Substitutions in a minibinder directed at Sm protein F

The target is Sm protein F from Pentapetalae, possibly a single domain of it: MATIPVNPKPFLNNLTGKPVIVKLKWGMEYKGYLVSVDSYMNLQLANTEEYIEGQFTGNLGEILIRCNNVLYLRGVPEDEEIEEAAED

The starting design is a 94-residue minibinder: SPEEEAEEYGEVPEPPNGPPMPEEEYEFYYKVFGGPPMYEEKEYREELKKLSREEREETLKEVNELLEKEKDKMSSFYLQLRTIKNILEKLLAQ

A model of the two together, with the target as the first chain:
Amino acid sequence: MATIPVNPKPFLNNLTGKPVIVKLKWGMEYKGYLVSVDSYMNLQLANTEEYIEGQFTGNLGEILIRCNNVLYLRGVPEDEEIEEAAED
Amino acid sequence: SPEEEAEEYGEVPEPPNGPPMPEEEYEFYYKVFGGPPMYEEKEYREELKKLSREEREETLKEVNELLEKEKDKMSSFYLQLRTIKNILEKLLAQ
């Protein structure tokens, strides 16, 4: 279920400081804390891990993901890897 | 909580991306694919299958050189090059 809201600012504000999963058009997934979102919807992540086809491929630390690369973004699902940031 | 989120509006807005594509990126895409960047991974796979083995080897060599030169490992170009490399390596391993 890939959902990106039409008005993303309230959604993204709620996710700021929490873990997110960002899927890129090119196949990579990035899991990390959403640190900030700029006016162009570019995403800054921290403690970022990269996954390709479900396989961990590296720790990237702090990165900026340009919005044009993003296929979708979501919060960390409860039953996957929620140990750090999901409160409910 | 998620009820206020508009699931029916799941697209990312298309803001300005900054400057036009650099000449080196333009040259690579047109040289290898005859056109602009693809929209997603599967399109790259289909186009790379059209190349001969020799063309795939040449492209992989160029891709590796471009990856070495690119300083921004999160640029769109770098990310796409990594995907292209991954596909080429799988095709050449057959």
């Amino acid at each position: 279920m890939a959902t990106i809201p039409v008005n993303p600012k309230p959604f993204l504000n709620n996710l700021t400081g929490k873990p997110v999963i960002v899927k890129l058009k090119w196949g990579m997934e990035y899991k990390g804390y959403l640190v900030s979102v700029d006016s162009y919807m570019n995403l800054q992540l921290a403690n970022t891990e990269e996954y390709i086809e479900g396989q961990f491929t590296g720790n990237l630390g702090e990165i900026l993901i340009r919005c044009n690369n993003v296929l979708y973004l979501r919060g960390v699902p409860e039953d996957e890897e929620i140990e750090e940031a999901a409160e409910d | 909580s998620p009820e206020e989120e508009a699931e029916e509006y799941g697209e990312v807005p298309e803001p300005p991306n900054g400057p036009p594509m650099p000449e080196e990126e333009y040259e690579f895409y047109y040289k290898v694919f005859g056109g602009p960047p693809m929209y997603e991974e599967k399109e790259y796979r289909e186009e790379l299958k059209k190349l001969s083995r020799e063309e795939r080897e040449e492209t992989l060599k160029e891709v590796n050189e471009l990856l070495e030169k690119e300083k921004d490992k999160m640029s769109s170009f770098y990310l796409q090059l990594r995907t292209i490399k991954n596909i080429l390596e799988k095709l050449l391993a057959q």

The site centers on the target loop bearing K25 and W26. Around it lie nonpolar strand residues (L24, M28, Y30, I52 and I63), the acidic E50 and E53, and the helical N68 and N69. The binder meets this surface mainly through its fifth helix, from S76 to K90, and through E41 and Y44 in its third helix. All structures and binding outcomes described here come from computational prediction, not from measurement. Each variant is made from the running best, initially the starting design, and compared with it.

T83->W replaces a fifth-helix threonine that rests against target W26 and hydrogen bonds to its backbone. Predicted binding is greatly reduced, and the binder has no reliable placement. Tryptophan lacks the hydroxyl and is probably too bulky for a position so close to the target loop.

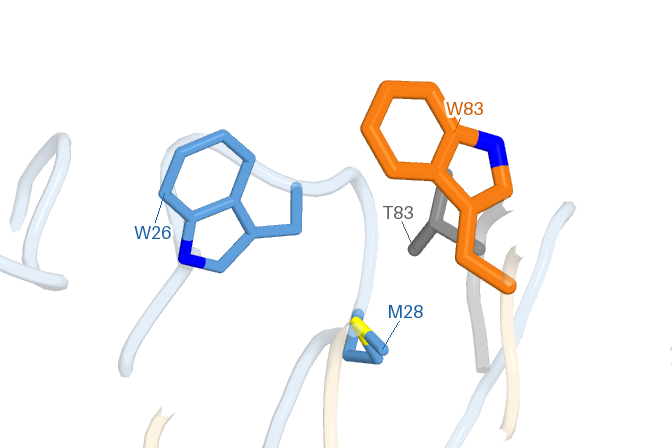
T83->W beside target W26 and M28, with the old side chain in gray, the new one in orange and target residues in blue. Dashes in these pictures mark polar contacts in a single prediction; only those that persist from model to model count as bonds in the text.

R82->L changes the neighboring arginine, which forms a salt bridge with target E50. The result is a large predicted loss. No dependable binding mode emerges, which suggests that a shorter, nonpolar side chain cannot make up for the charge pair.

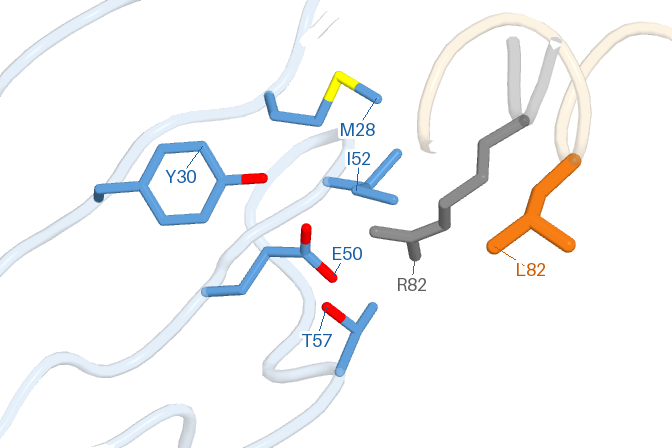
R82->L overlaid on the earlier pose, near target M28, Y30, E50 and I52.

G18->I adds a side chain at a binder loop position with no consistent target contact. Predicted binding is improved, and this variant becomes the running best. I18 makes no consistent contact either, but the binder shifts and its Y9 gains a contact with target V70. Isoleucine restricts the backbone more than glycine does, so the benefit may arise indirectly, through the shape of the loop.

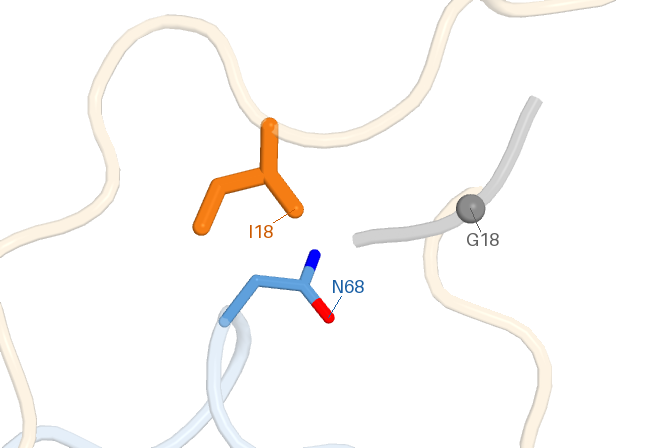
G18->I near target N68, with the earlier binder overlaid on the new pose.

P15->L alters a loop proline that touches target C67 in the starting design but has no lasting contact in the running best. A large predicted loss follows, with no well-defined complex. The contacts do not explain this, although the rigid proline ring may help organize the loop.

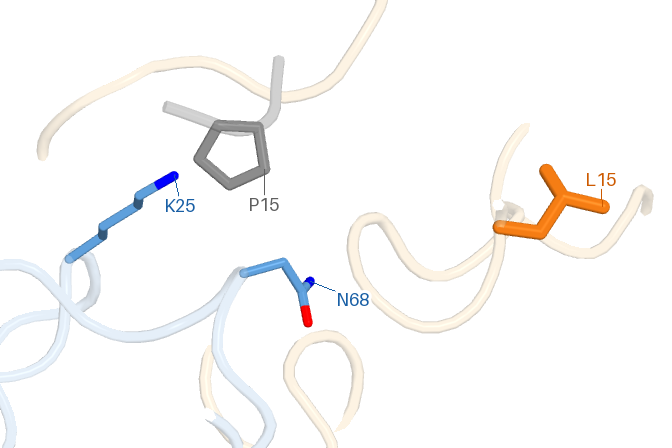
P15->L overlaid on the earlier pose, with target K25 and N68.

Y44->W enlarges a third-helix aromatic residue that lies against target W26. Predicted binding is reduced. W44 still meets W26, but the binder moves, and its Y9, V12 and E40 lose their respective contacts with target V70, M41 and K25. The larger ring appears to preserve local packing at the expense of the fit elsewhere.

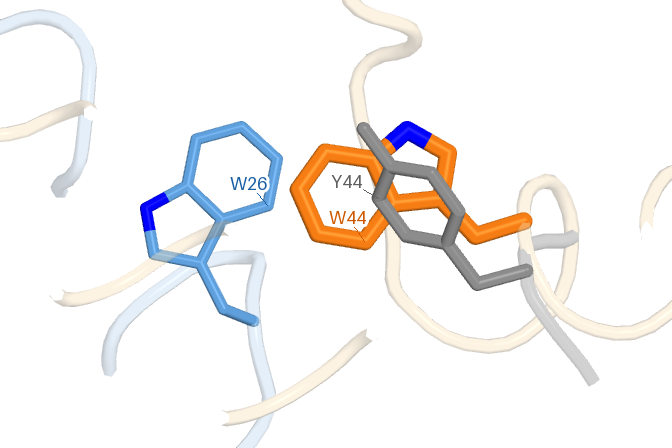
Y44->W beside target W26.

R82->L is tested again, now in the presence of I18, and once more removes the salt-bridge partner of target E50. Predicted binding is sharply reduced. The binder again lacks a credible position, so the altered loop does not seem to relieve the need for this charge.

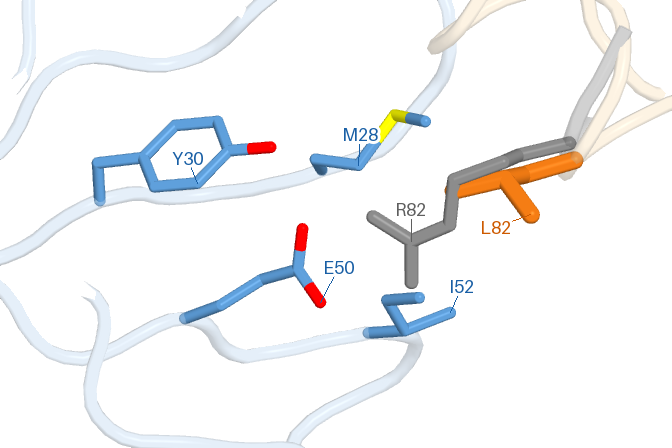
R82->L superimposed on the earlier pose, with target M28, Y30, E50 and I52.

Y39->L replaces a binder loop tyrosine that only grazes target K25 and W26. The predicted loss is large, and the arrangement of the complex becomes uncertain. Such light contacts do not account for the result; the ring may instead support the loop leading into the third helix.

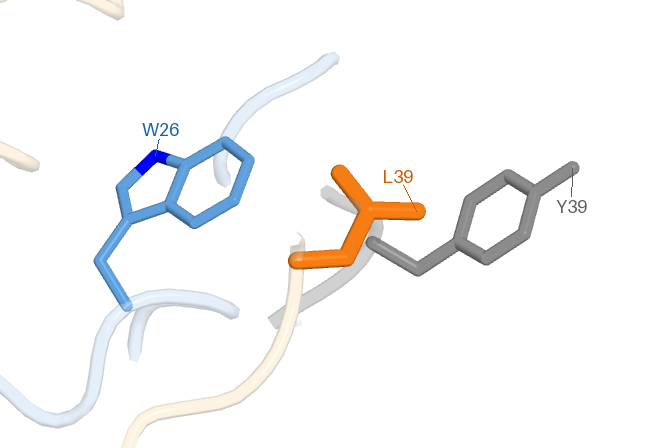
Y39->L near target W26.

E41->Y changes a third-helix glutamate that touches target W26, shares a backbone-to-backbone hydrogen bond with target K25, and sits near the like charge of target E53. Predicted binding is greatly reduced, and the binder cannot be placed reliably. Any relief of charge repulsion appears to be outweighed, perhaps because the ring crowds the close approach that the backbone bond requires.

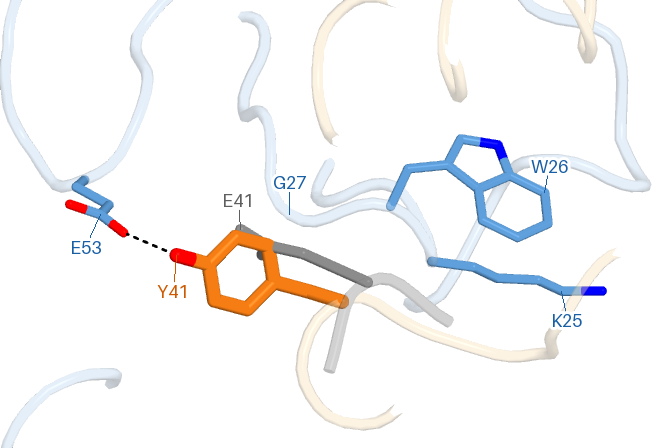
E41->Y beside target K25, W26, G27 and E53.

E11->R reverses the charge of a first-helix residue that has no regular partner on the target. This gives a large predicted loss and no settled binding mode. Direct contacts offer no explanation, though a longer-range electrostatic effect is possible.

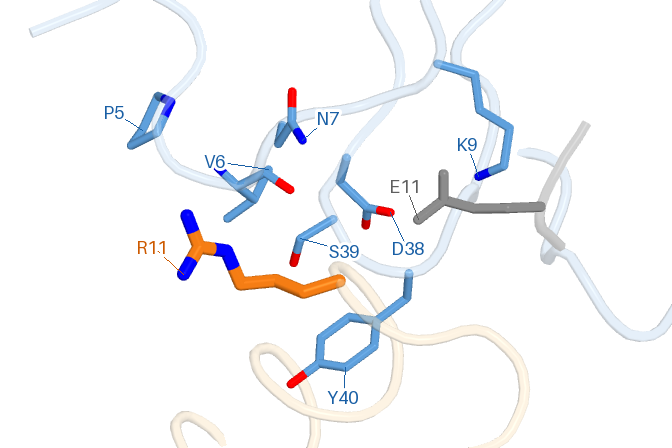
E11->R overlaid on the earlier pose, with target residues including N7, K9, D38 and Y40.

E11->I makes the same glutamate, which lacks a stable target contact, nonpolar. Here too predicted binding is much reduced, and the complex is poorly defined. Since both a positive and a neutral replacement fare badly, the glutamate itself probably matters, whether for its charge or for the stability of its helix.

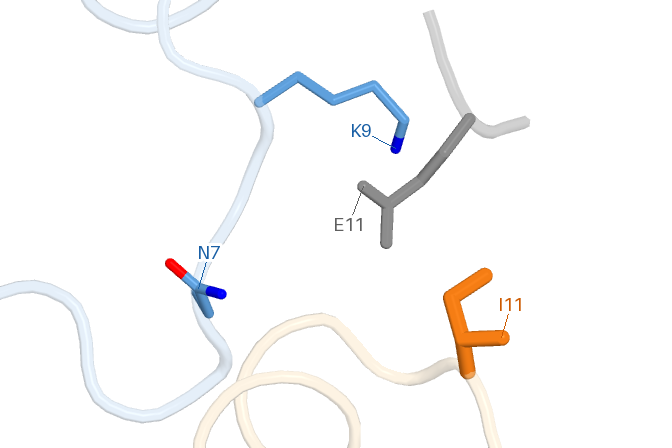
E11->I overlaid on the earlier pose, with target N7 and K9.

M74->L alters the loop residue just ahead of the fifth helix, where methionine lies against target Y30 and I63. The variant shows a large predicted loss and has no clear docking position. Leucine is similarly hydrophobic but shorter and branched, so this patch may call for the reach and flexibility of methionine.

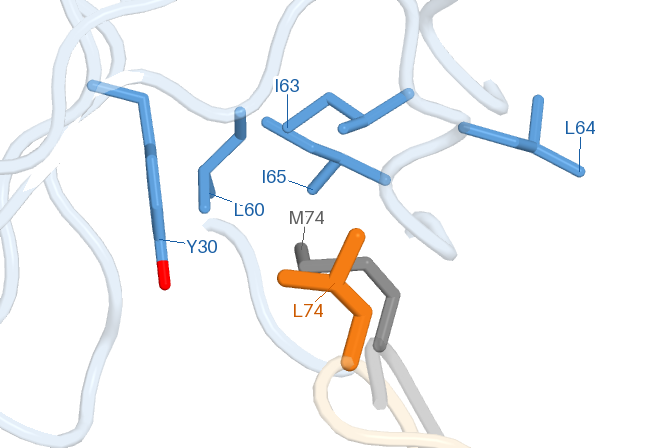
M74->L near target Y30, I63 and I65.

N86->Q lengthens a fifth-helix amide that just brushes target I52 and E53. Predicted binding is strongly reduced, leaving no trustworthy model of the complex. The sparse contacts of asparagine do not reveal why so conservative a substitution costs so much.

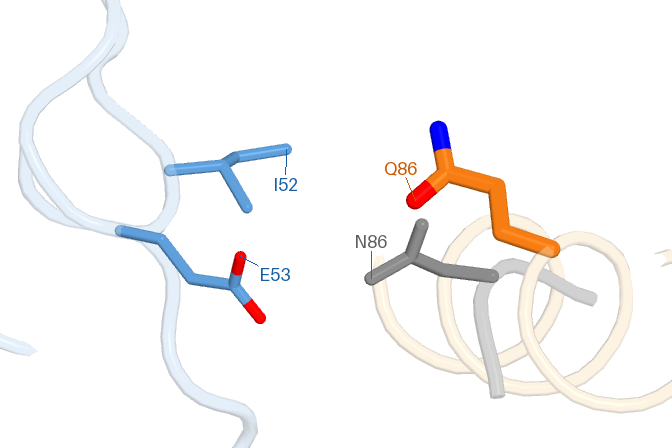
N86->Q overlaid on the earlier pose, beside target I52 and E53.

L79->V shortens a fifth-helix leucine nestled among target L24, W26, M28 and N69. A large predicted loss results, and the binder's position is unresolved. Valine probably underfills this largely nonpolar pocket, and its branching next to the backbone is also less suited to a helix.

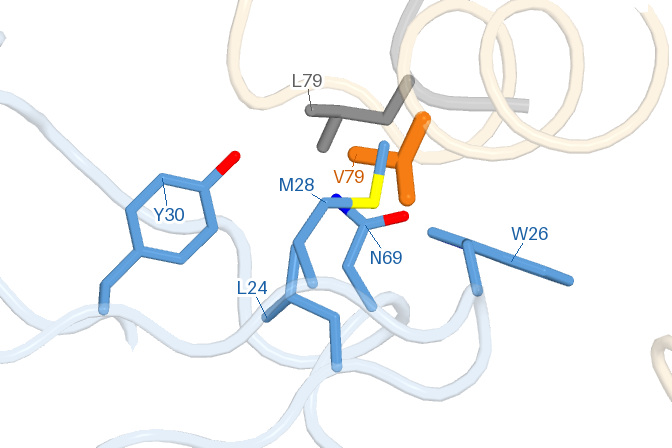
L79->V overlaid on the earlier pose, among target L24, W26, M28 and N69.

N86->R puts a long, positive side chain where asparagine lightly touches target I52 and E53. The predicted gain is large, and this variant, which retains I18, becomes the running best. R86 forms a salt bridge with target E53, lies along I52 and hydrogen bonds to the backbone of W26. Arginine seems to supply a combination of reach and charge that neither asparagine nor glutamine offers.

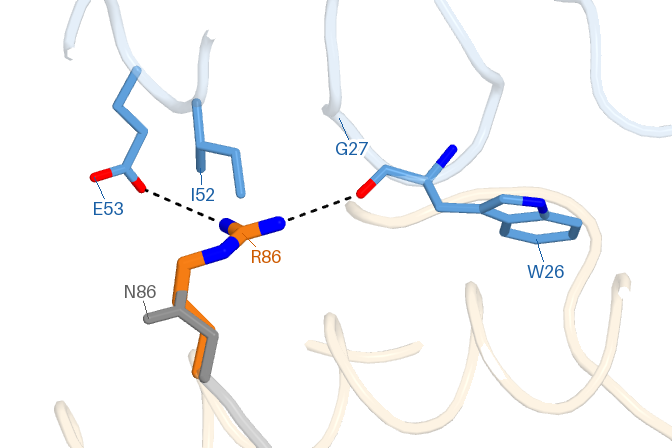
N86->R beside target W26, G27, I52 and E53.

E40->V replaces a binder loop glutamate that leans against target K25. Predicted binding is greatly reduced, with no convincing bound arrangement. A flexible acidic residue plausibly suits the neighboring lysine better than a short hydrophobic one, although the modelled glutamate contact is packing and not a salt bridge.

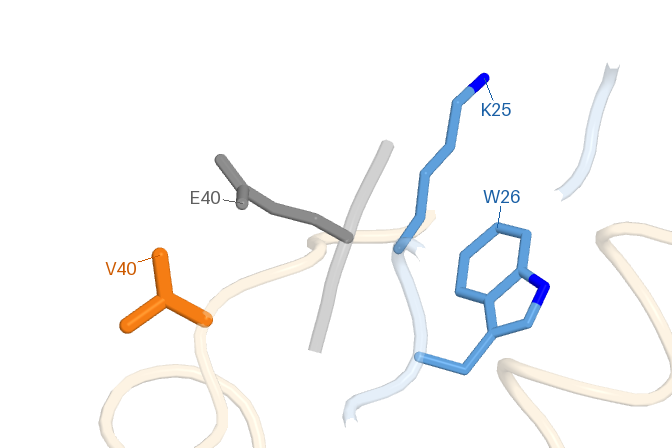
E40->V overlaid on the earlier pose, beside target K25 and W26.

R82->Y exchanges the arginine that now touches target M28 as well as pairing with target E50. The outcome is a large predicted loss. Y82 contacts target M28 and I52 in a shifted pose, but the salt bridge is gone. Together with the leucine variants, this suggests that packing alone is insufficient at position 82.

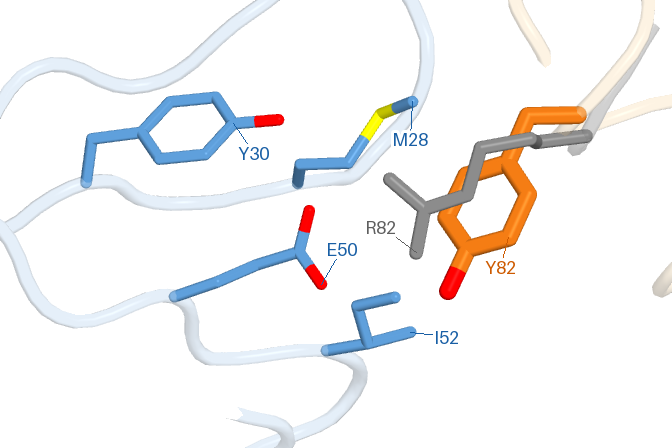
R82->Y near target M28, Y30, E50 and I52.

R86->F replaces the arginine that engages target I52, E53 and the W26 backbone. Predicted binding is heavily reduced, and no reliable complex is obtained. Phenylalanine could in principle cover I52, but its ring can supply neither the salt bridge nor the hydrogen bond, which is the likely cause.

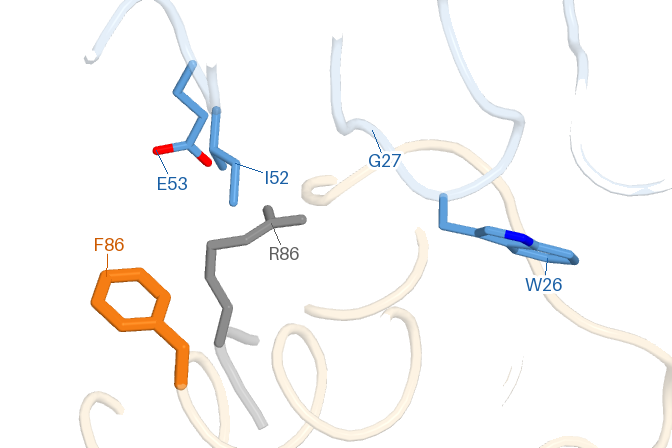
R86->F overlaid on the earlier pose, with target W26, G27, I52 and E53.

S76->M changes a serine early in the fifth helix that hydrogen bonds to target N68 and N69. This brings a predicted loss. The binder shifts, and M76 rests against target W26 and N69 without those hydrogen bonds. A small hydroxyl appears to match the target amides better than added nonpolar bulk does.

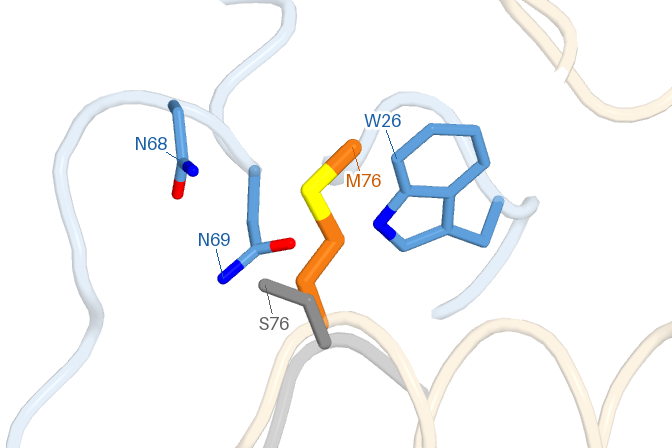
S76->M beside target W26, N68 and N69.

Q80->K introduces a positive charge at a fifth-helix position that sits against target W26. Predicted binding is greatly reduced. K80 still touches W26, so the contacts leave the loss unexplained; one possibility is the cost of partly burying a charge without an acidic partner.

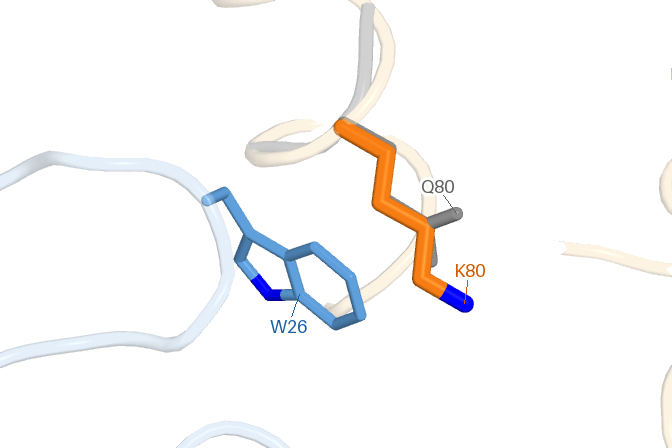
Q80->K beside target W26.

The best design overall is G18->I + N86->R, with a confidently modelled interface and a large predicted gain over the start: SPEEEAEEYGEVPEPPNIPPMPEEEYEFYYKVFGGPPMYEEKEYREELKKLSREEREETLKEVNELLEKEKDKMSSFYLQLRTIKRILEKLLAQ

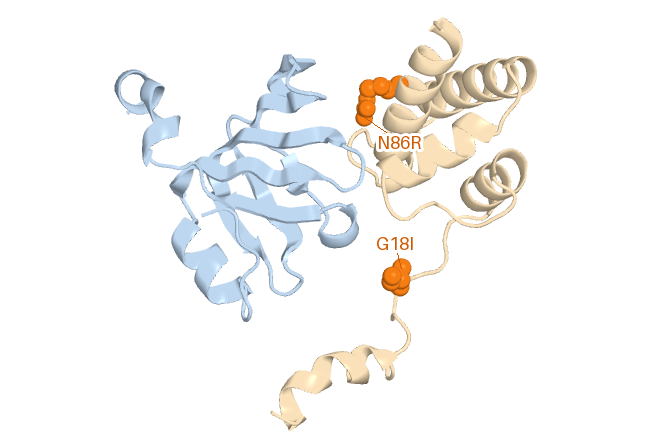
The final complex, with the target in pale blue, the binder in pale orange and the substituted side chains I18 and R86 as orange spheres.

The predictions favor a binder that surrounds target W26 closely and meets the nearby acidic residues with long, positive side chains. Binder E41, Y44, L79, Q80 and T83 enclose the tryptophan, with L79 also reaching target L24 and M28. Hydrogen bonds from binder E41, T83 and R86 hold the backbone of the target loop. On the acidic side, binder R82 pairs with target E50, while R86 and K90 pair with target E53. Arginine is preferred to every alternative tested at 82 and 86, but the preference for positive charge does not extend to lysine at 80.

At the margins, the predictions favor a small hydrogen-bonding serine at binder position 76 for target N68 and N69, methionine at 74 for target I63, and glutamate at 40 beside target K25. They also favor E11, P15, I18 and Y39 in the binder, despite little or no direct contact. The changes to avoid are larger rings at 41, 44 and 83, shorter branched side chains at 74 and 79, and the exchange of a salt bridge or hydrogen bond for nonpolar packing alone.